Client: The target is a Sel1 repeat family protein from a Rhodospirillaceae bacterium: MAGKTNKKRIMALYKLRKRAETGTAEDWLVLAQAYESGELNKPEPELAREAFRQAAQMGSTEARRHLASPD
The starting antibody Fv is: VH: EVQLQQSGPELVKPGASVKISCKASGYTFTKSMINWVKQSPEKSLEWIGEMYTRAGKATYNQNFKAKATLTVDQSSSTAYMQLKSLTSEDSAVYYCARVSPGRGGGIPIPFAVWGTGTTVTVSS VL: DIQMTQSPASLSASVGATVTITCRTSENVDDELAWYQQRQGKSPQLLVYAASRLADGVPSRFSGSGSGTQYSLKINSLQSEDVARYYCQHDLFPPLTFGGGTQLEIK

Structure prediction before any mutation:
Amino acid sequence: MAGKTNKKRIMALYKLRKRAETGTAEDWLVLAQAYESGELNKPEPELAREAFRQAAQMGSTEARRHLASPD
Amino acid sequence: EVQLQQSGPELVKPGASVKISCKASGYTFTKSMINWVKQSPEKSLEWIGEMYTRAGKATYNQNFKAKATLTVDQSSSTAYMQLKSLTSEDSAVYYCARVSPGRGGGIPIPFAVWGTGTTVTVSS
Amino acid sequence: DIQMTQSPASLSASVGATVTITCRTSENVDDELAWYQQRQGKSPQLLVYAASRLADGVPSRFSGSGSGTQYSLKINSLQSEDVARYYCQHDLFPPLTFGGGTQLEIK
Repeated sequence: MAGKTNKKRIMALYKLRKRAETGTAEDWLVLAQAYESGELNKPEPELAREAFRQAAQMGSTEARRHLASPD
Repeated sequence: EVQLQQSGPELVKPGASVKISCKASGYTFTKSMINWVKQSPEKSLEWIGEMYTRAGKATYNQNFKAKATLTVDQSSSTAYMQLKSLTSEDSAVYYCARVSPGRGGGIPIPFAVWGTGTTVTVSS
Repeated sequence: DIQMTQSPASLSASVGATVTITCRTSENVDDELAWYQQRQGKSPQLLVYAASRLADGVPSRFSGSGSGTQYSLKINSLQSEDVARYYCQHDLFPPLTFGGGTQLEIK
């Protein structure tokens, strides 16, 4: 059970990362939200912050608002 | 035209290090991933690792963690791989390869463009 | 790690023939499967990705098929320029792995 759950987590995060690294600000935002919520694993606040920064740099107004607030 | 131009061949002694370059042109360097692949003289292909060029971070094949270090220089659109503590088993052709954006927002295209290759020969 | 088993290891066929190269994976790769062609002395080139998507500029006589753990590359109307080594590869999750390759020759 745990091994299958970890593999599905790895696959899901890898797909999101590939999408973000070759995609748009929205793709980075989706990745950032996955890291922040911990829905696929545990919360990863440093990774989330970095992904939000990438989304903001690429033009996401939602990411800019997120980074400007205390959360 | 998307191109990945690699540095030229290396003839080195055991125990030395080499740094291979992979210069990208024809696309936005930070909108892709650069992978590195070893091709042995027996023609087998091994994945070495993947560089996320925007973040400057890499993921490695466990078998290469002690051998290879991946870096990027975003300002020159160049990826690098350093191989250390070279032995005859490291003699190979090394490729960089680009993962490209998908068509029409589709799935990313794995290893859509390959570099020109860099032959490393470790002499005894 | 996902093991990738290509067959045959080598094959020889006449110009105009139809040939099939297979790739068996040790676990389901969910169509995250690519095929590459490497001509002698050259870099590999992408032929097919996502199991069945033909890469830009690749002749339509190449096609990919399969699902789960069984995938195939088919070459219709074999031509002399198709002499090369062919590799399958998955990109489902790290580590990415390649098949052992298939050497195609014209007889």
Where do they meet?

Consultant: On a mostly helical surface, including a basic stretch from K7 to R19, then E21, T22, W28 and residues around Q54. Target residues have no prefix; H: and L: mark the antibody's heavy and light chains, each numbered sequentially. All structures here are models, so every effect on binding is a prediction.

Client: The first trial pairs H:A55M with L:L92A. What happens?

Consultant: H:A55, in CDR-H2, only grazes R17, while L:L92, in CDR-L3, rests on M11. The pair is predicted to be beneficial and becomes the reference, the best design so far. Methionine reaches W28 and E50, and alanine still touches M11. The added packing may explain the gain, though neither mutation is tested alone.

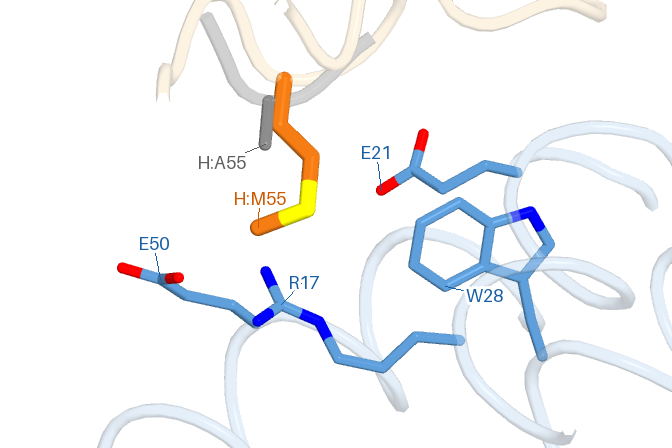
H:A55M near R17, E21, W28 and E50, with the old side chain gray, the new orange and target residues blue. The close-ups each come from a single predicted structure, whose polar contacts are dashed; the description keeps to bonds found in a majority of the models.

Client: And L:A92Y?

Consultant: The alanine sits against M11. Tyrosine is predicted to be deleterious. It keeps that contact and adds a backbone hydrogen bond to K15, but H:E50 loses Y14 and H:K57 loses its salt bridge to target E50. The bulky ring may shift the antibody's seating.

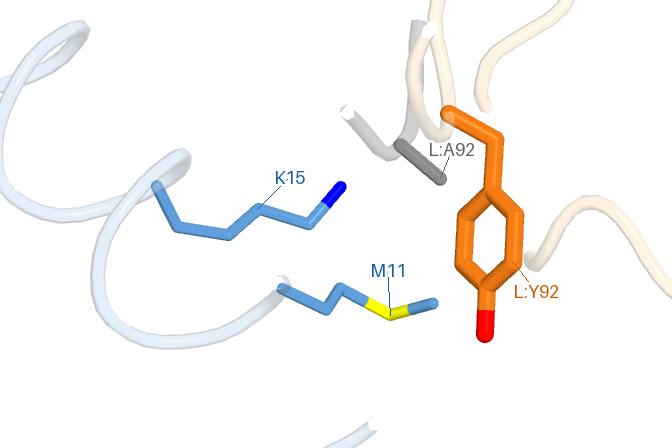
L:A92Y beside M11 and K15.

Client: What about H:E50S with H:P108L?

Consultant: H:E50 packs against Y14 and hydrogen-bonds to it; H:P108, in CDR-H3, lies on K18 and R19. The prediction is strongly deleterious. Serine makes no lasting contact, leucine trades R19 for T22, and H:G105 and H:G106 lose their backbone bonds to R19. Either a shortened side chain or a disturbed loop could be responsible.

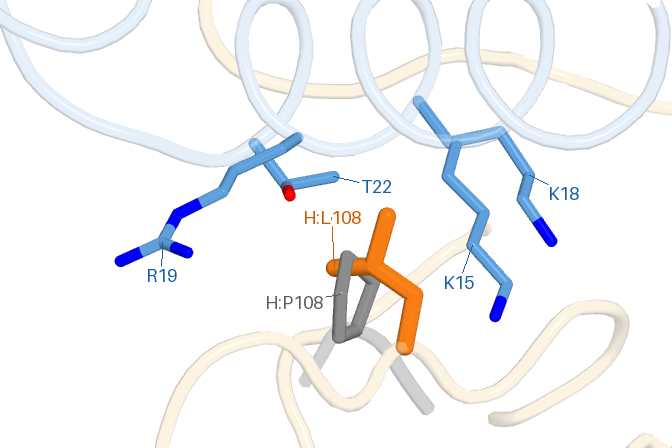
H:P108L with K15, K18, R19 and T22.

Client: How does H:Y52G fare?

Consultant: This CDR-H2 tyrosine leans on R17 and E21. Its removal is predicted to be beneficial, giving a new reference. Glycine scarcely reaches E21, and H:K57 exchanges its salt bridge for packing against L47. Those contacts don't explain the gain; perhaps the loop settles better without the ring.

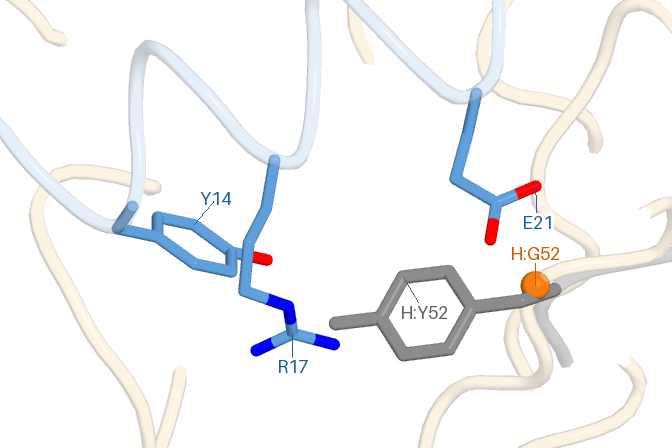
H:Y52G with Y14, R17 and E21.

Client: L:V29T together with L:A92V?

Consultant: L:V29, in CDR-L1, brushes M11, which L:A92 contacts directly. The pair is predicted to be neutral, so the reference stands. Threonine has no stable contact and valine keeps M11, suggesting room for a modest aliphatic group at L:92.

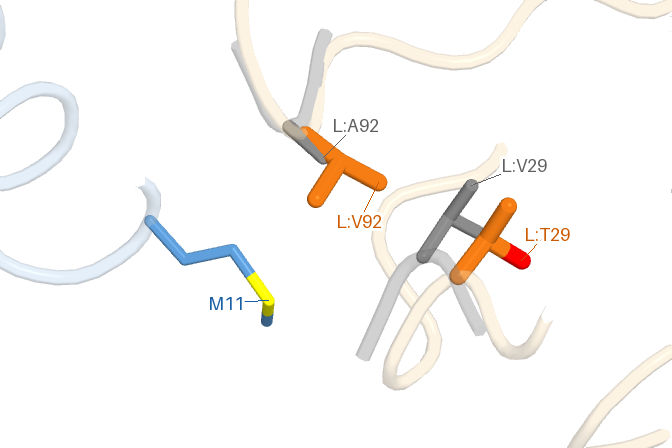
L:A92V and L:V29T around M11.

Client: And L:E32D with L:A92L?

Consultant: L:E32 lies against K15 and forms a salt bridge with K18; L:A92 touches M11. These come out neutral in the prediction. Aspartate pairs with K15 instead, L:D30 loses its bridge there, and leucine holds M11. Tolerance of the original leucine hints that H:A55M supplied the first gain.

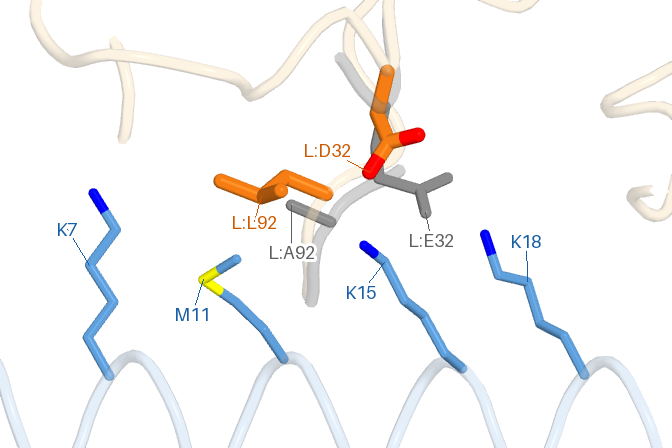
L:A92L and L:E32D with K7, M11, K15 and K18.

Client: What comes of H:P108W plus L:L96V?

Consultant: The proline covers K18 and R19, and the CDR-L3 leucine meets Y14. Changing both is predicted to be deleterious. Tryptophan adds K15, but valine hardly reaches Y14, L:A92 loses M11 and L:F93 loses I10. Weaker hydrophobic packing is a plausible cause, with the blame unassigned.

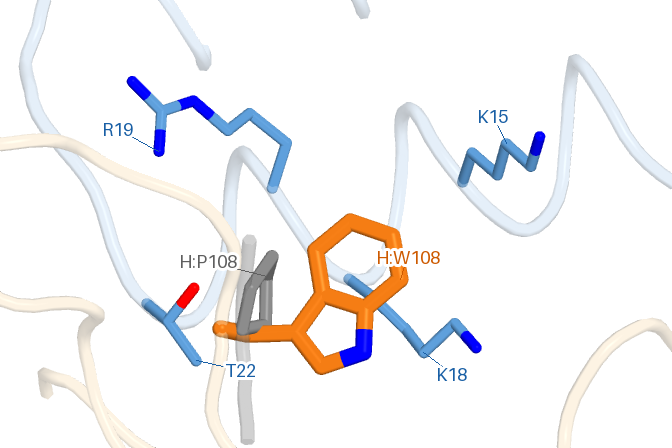
H:P108W with K15, K18, R19 and T22.

Client: L:E27S?

Consultant: This CDR-L1 glutamate forms a salt bridge with K7. A neutral effect is predicted. Serine hydrogen-bonds to the same lysine, so a polar partner seems sufficient.

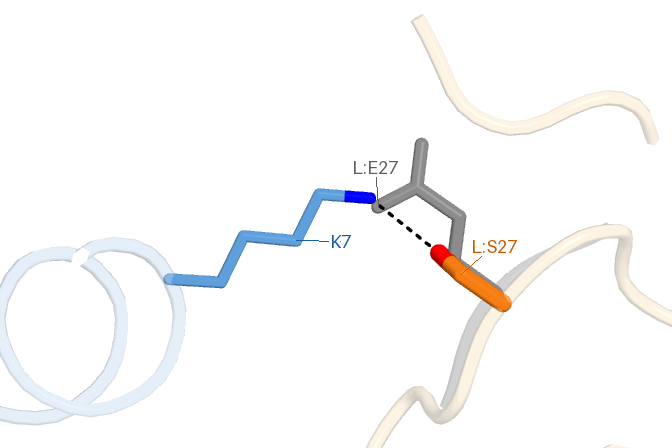
L:E27S next to K7.

Client: How about H:K31E and H:R54W?

Consultant: H:K31, in CDR-H1, skims E21, T22, G23 and M58. H:R54 packs against W28, Q54 and M58, hydrogen-bonds to Q54, and bonds to E21 through backbone. Together the mutations are predicted to be deleterious. Tryptophan retains W28 and Q54 but loses M58 and E21, and glutamate remains marginal. The lost contacts may matter, as may the more negative charge near E21.

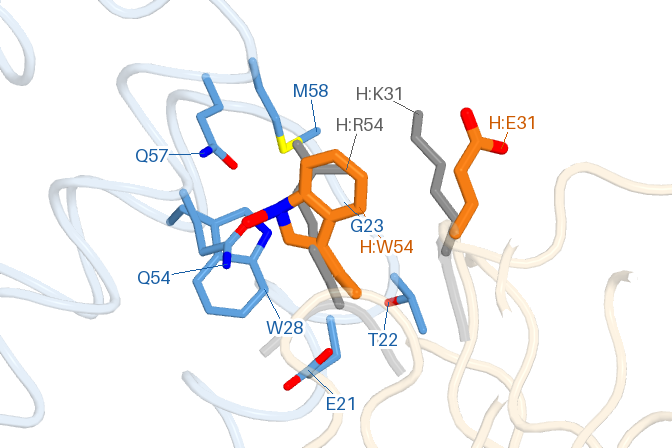
H:R54W and H:K31E with E21, T22, G23, W28, Q54, Q57 and M58.

Client: What does H:S32P do?

Consultant: This CDR-H1 serine shares a backbone-to-backbone hydrogen bond with E21. The predicted effect is deleterious. Proline rests on T22 and the bond disappears, probably because proline has no amide hydrogen and restricts the backbone.

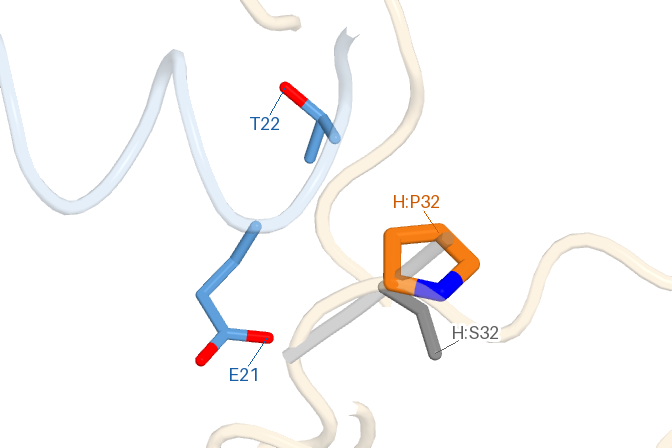
H:S32P beside E21 and T22.

Client: And H:S32G with L:F93L?

Consultant: H:S32 has that E21 bond, while L:F93 spans K7, I10 and M11. This combination is predicted to be neutral. Glycine preserves the bond, so the serine hydroxyl looks dispensable. Leucine keeps only M11, apparently enough in this pairing.

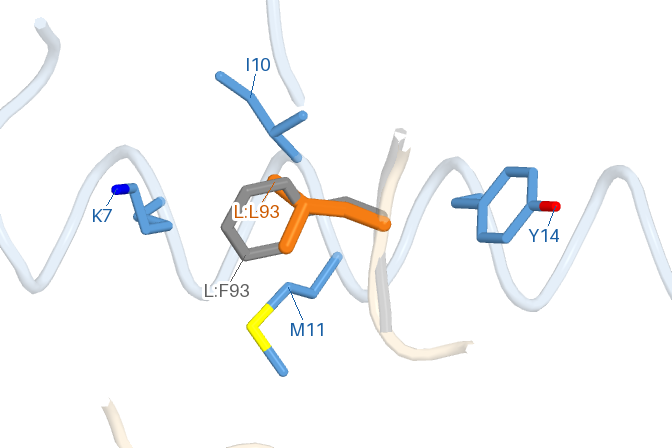
L:F93L with K7, I10, M11 and Y14.

Client: H:S32L alongside H:G105A?

Consultant: Both make backbone hydrogen bonds, H:S32 to E21 and H:G105 to R19. The pair is predicted to be strongly deleterious. Both bonds vanish, leucine moves onto T22, and H:M33 loses K18 while H:R54 loses its Q54 bond. Leucine may be too large for the close backbone approach, although alanine could contribute.

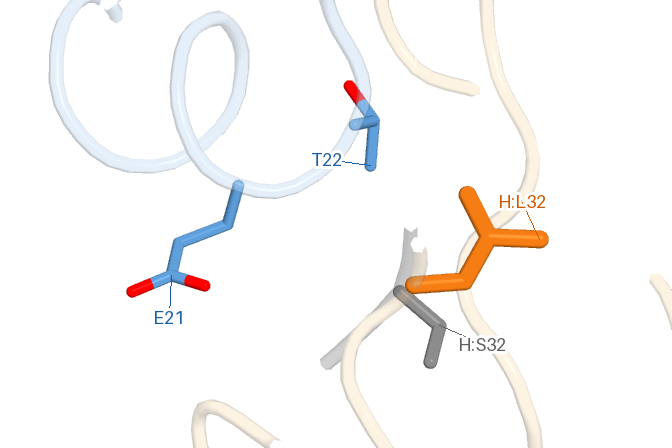
H:S32L beside E21 and T22.

Client: What about H:G106D?

Consultant: This CDR-H3 glycine makes a backbone bond to R19. Aspartate is predicted to be neutral. It loses the bond and barely meets R19, suggesting that this contact is expendable.

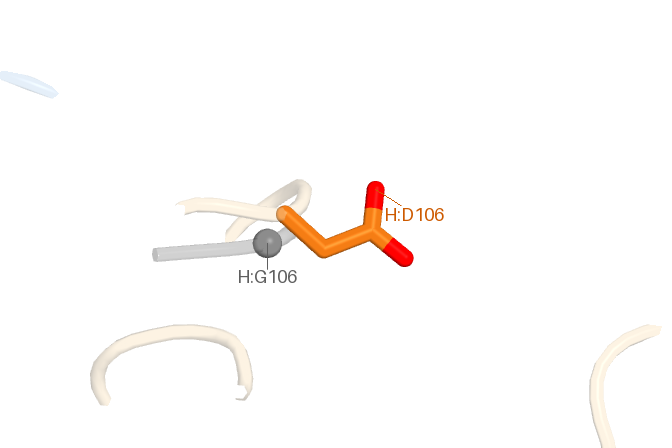
H:G106D, with no target residue near enough to draw.

Client: And L:D91I?

Consultant: The CDR-L3 aspartate holds K18 through both a salt bridge and a backbone hydrogen bond. The prediction is neutral. Isoleucine keeps only the backbone bond; L:E32, also a K18 partner, may make the charge redundant.

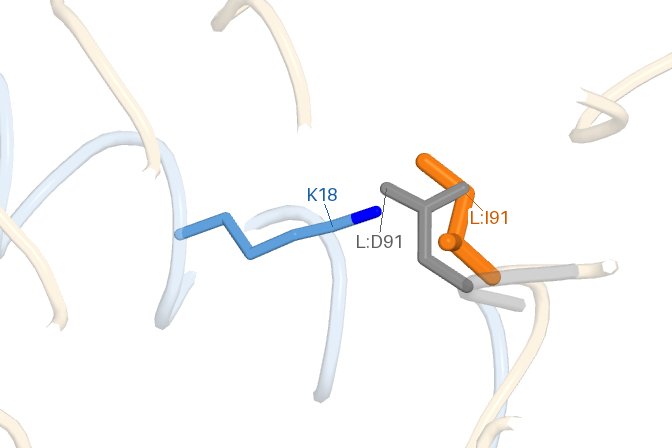
L:D91I next to K18.

Client: How do H:E50D and L:D91A fare?

Consultant: In this reference H:E50 engages Y14 and forms a salt bridge with R17, while L:D91 holds K18. Their joint effect is predicted to be neutral. Aspartate loses Y14 but keeps R17, and alanine keeps the backbone bond. An acid at H:50 may matter more than its length.

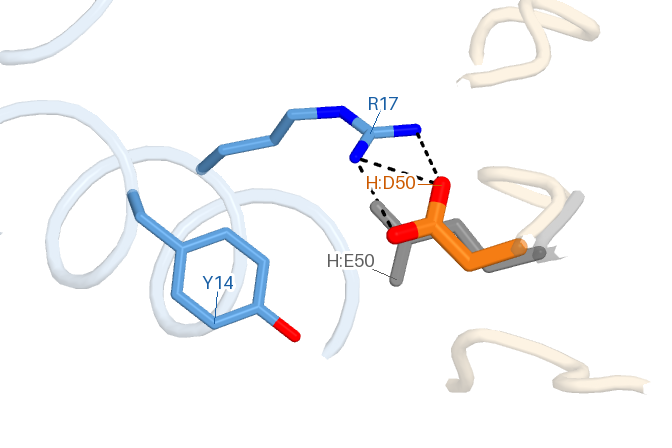
H:E50D with Y14 and R17.

Client: H:G106E?

Consultant: The glycine again starts with its backbone bond to R19. Glutamate is predicted to be neutral. It only grazes R19, so even a longer acid finds no salt bridge here.

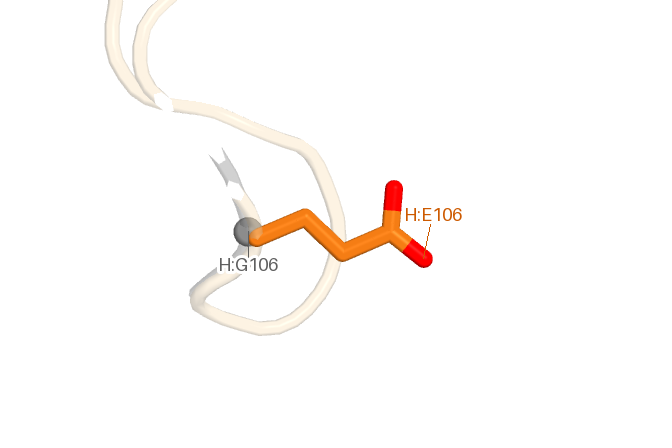
H:G106E, with no target residue within drawing range.

Client: And H:G105E with L:E32D?

Consultant: H:G105 bonds to R19 through backbone, and L:E32 contacts K15 and K18. The predicted outcome is neutral. Glutamate gives up the R19 bond, and aspartate again pairs with K15. That tolerance at H:105 points toward H:S32L as the main liability in the earlier pair, without proving it.

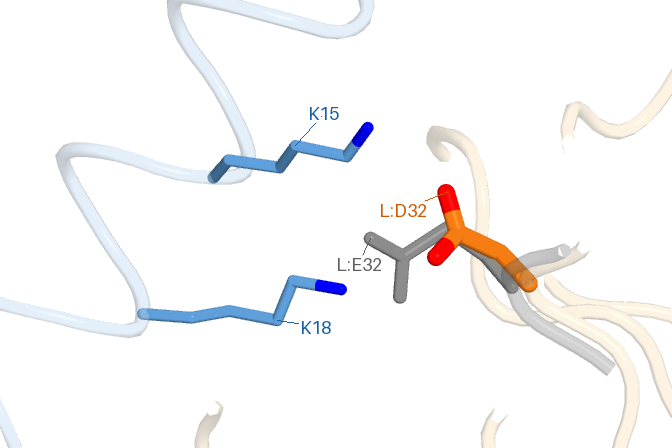
L:E32D with K15 and K18.

Client: Which design is best overall?

Consultant: The one carrying H:A55M, L:L92A and H:Y52G, which is predicted to bind far better than the start, with a confidently modeled interface: VH: EVQLQQSGPELVKPGASVKISCKASGYTFTKSMINWVKQSPEKSLEWIGEMGTRMGKATYNQNFKAKATLTVDQSSSTAYMQLKSLTSEDSAVYYCARVSPGRGGGIPIPFAVWGTGTTVTVSS VL: DIQMTQSPASLSASVGATVTITCRTSENVDDELAWYQQRQGKSPQLLVYAASRLADGVPSRFSGSGSGTQYSLKINSLQSEDVARYYCQHDAFPPLTFGGGTQLEIK

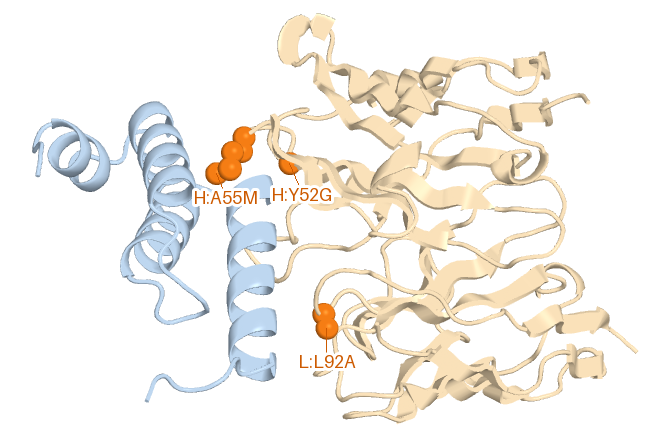
The final complex, target pale blue and binder pale orange, with side chains that differ from the start as orange spheres.

Client: So what does this target want from a binder?

Consultant: The predictions favor a compact CDR-H2 with glycine at H:52, methionine at H:55 against W28, and arginine at H:54 reaching Q54 and M58. They favor serine or glycine at H:32, preserving the backbone bond to E21, and an acid at H:50 facing R17. H:P108 over K18 and R19, and L:L96 against Y14, are best retained, though their replacements come only in pairs.

Around M11, the models favor an aliphatic residue at L:92 and phenylalanine or leucine at L:93. Light-chain acids complement the target's lysines, but the charge at L:27 or L:91 can be given up individually, and extra acids in CDR-H3 bring no predicted gain. Avoid proline or leucine at H:32, tyrosine at L:92, and the pairings that put serine at H:50, tryptophan at H:54 or a large residue at H:108.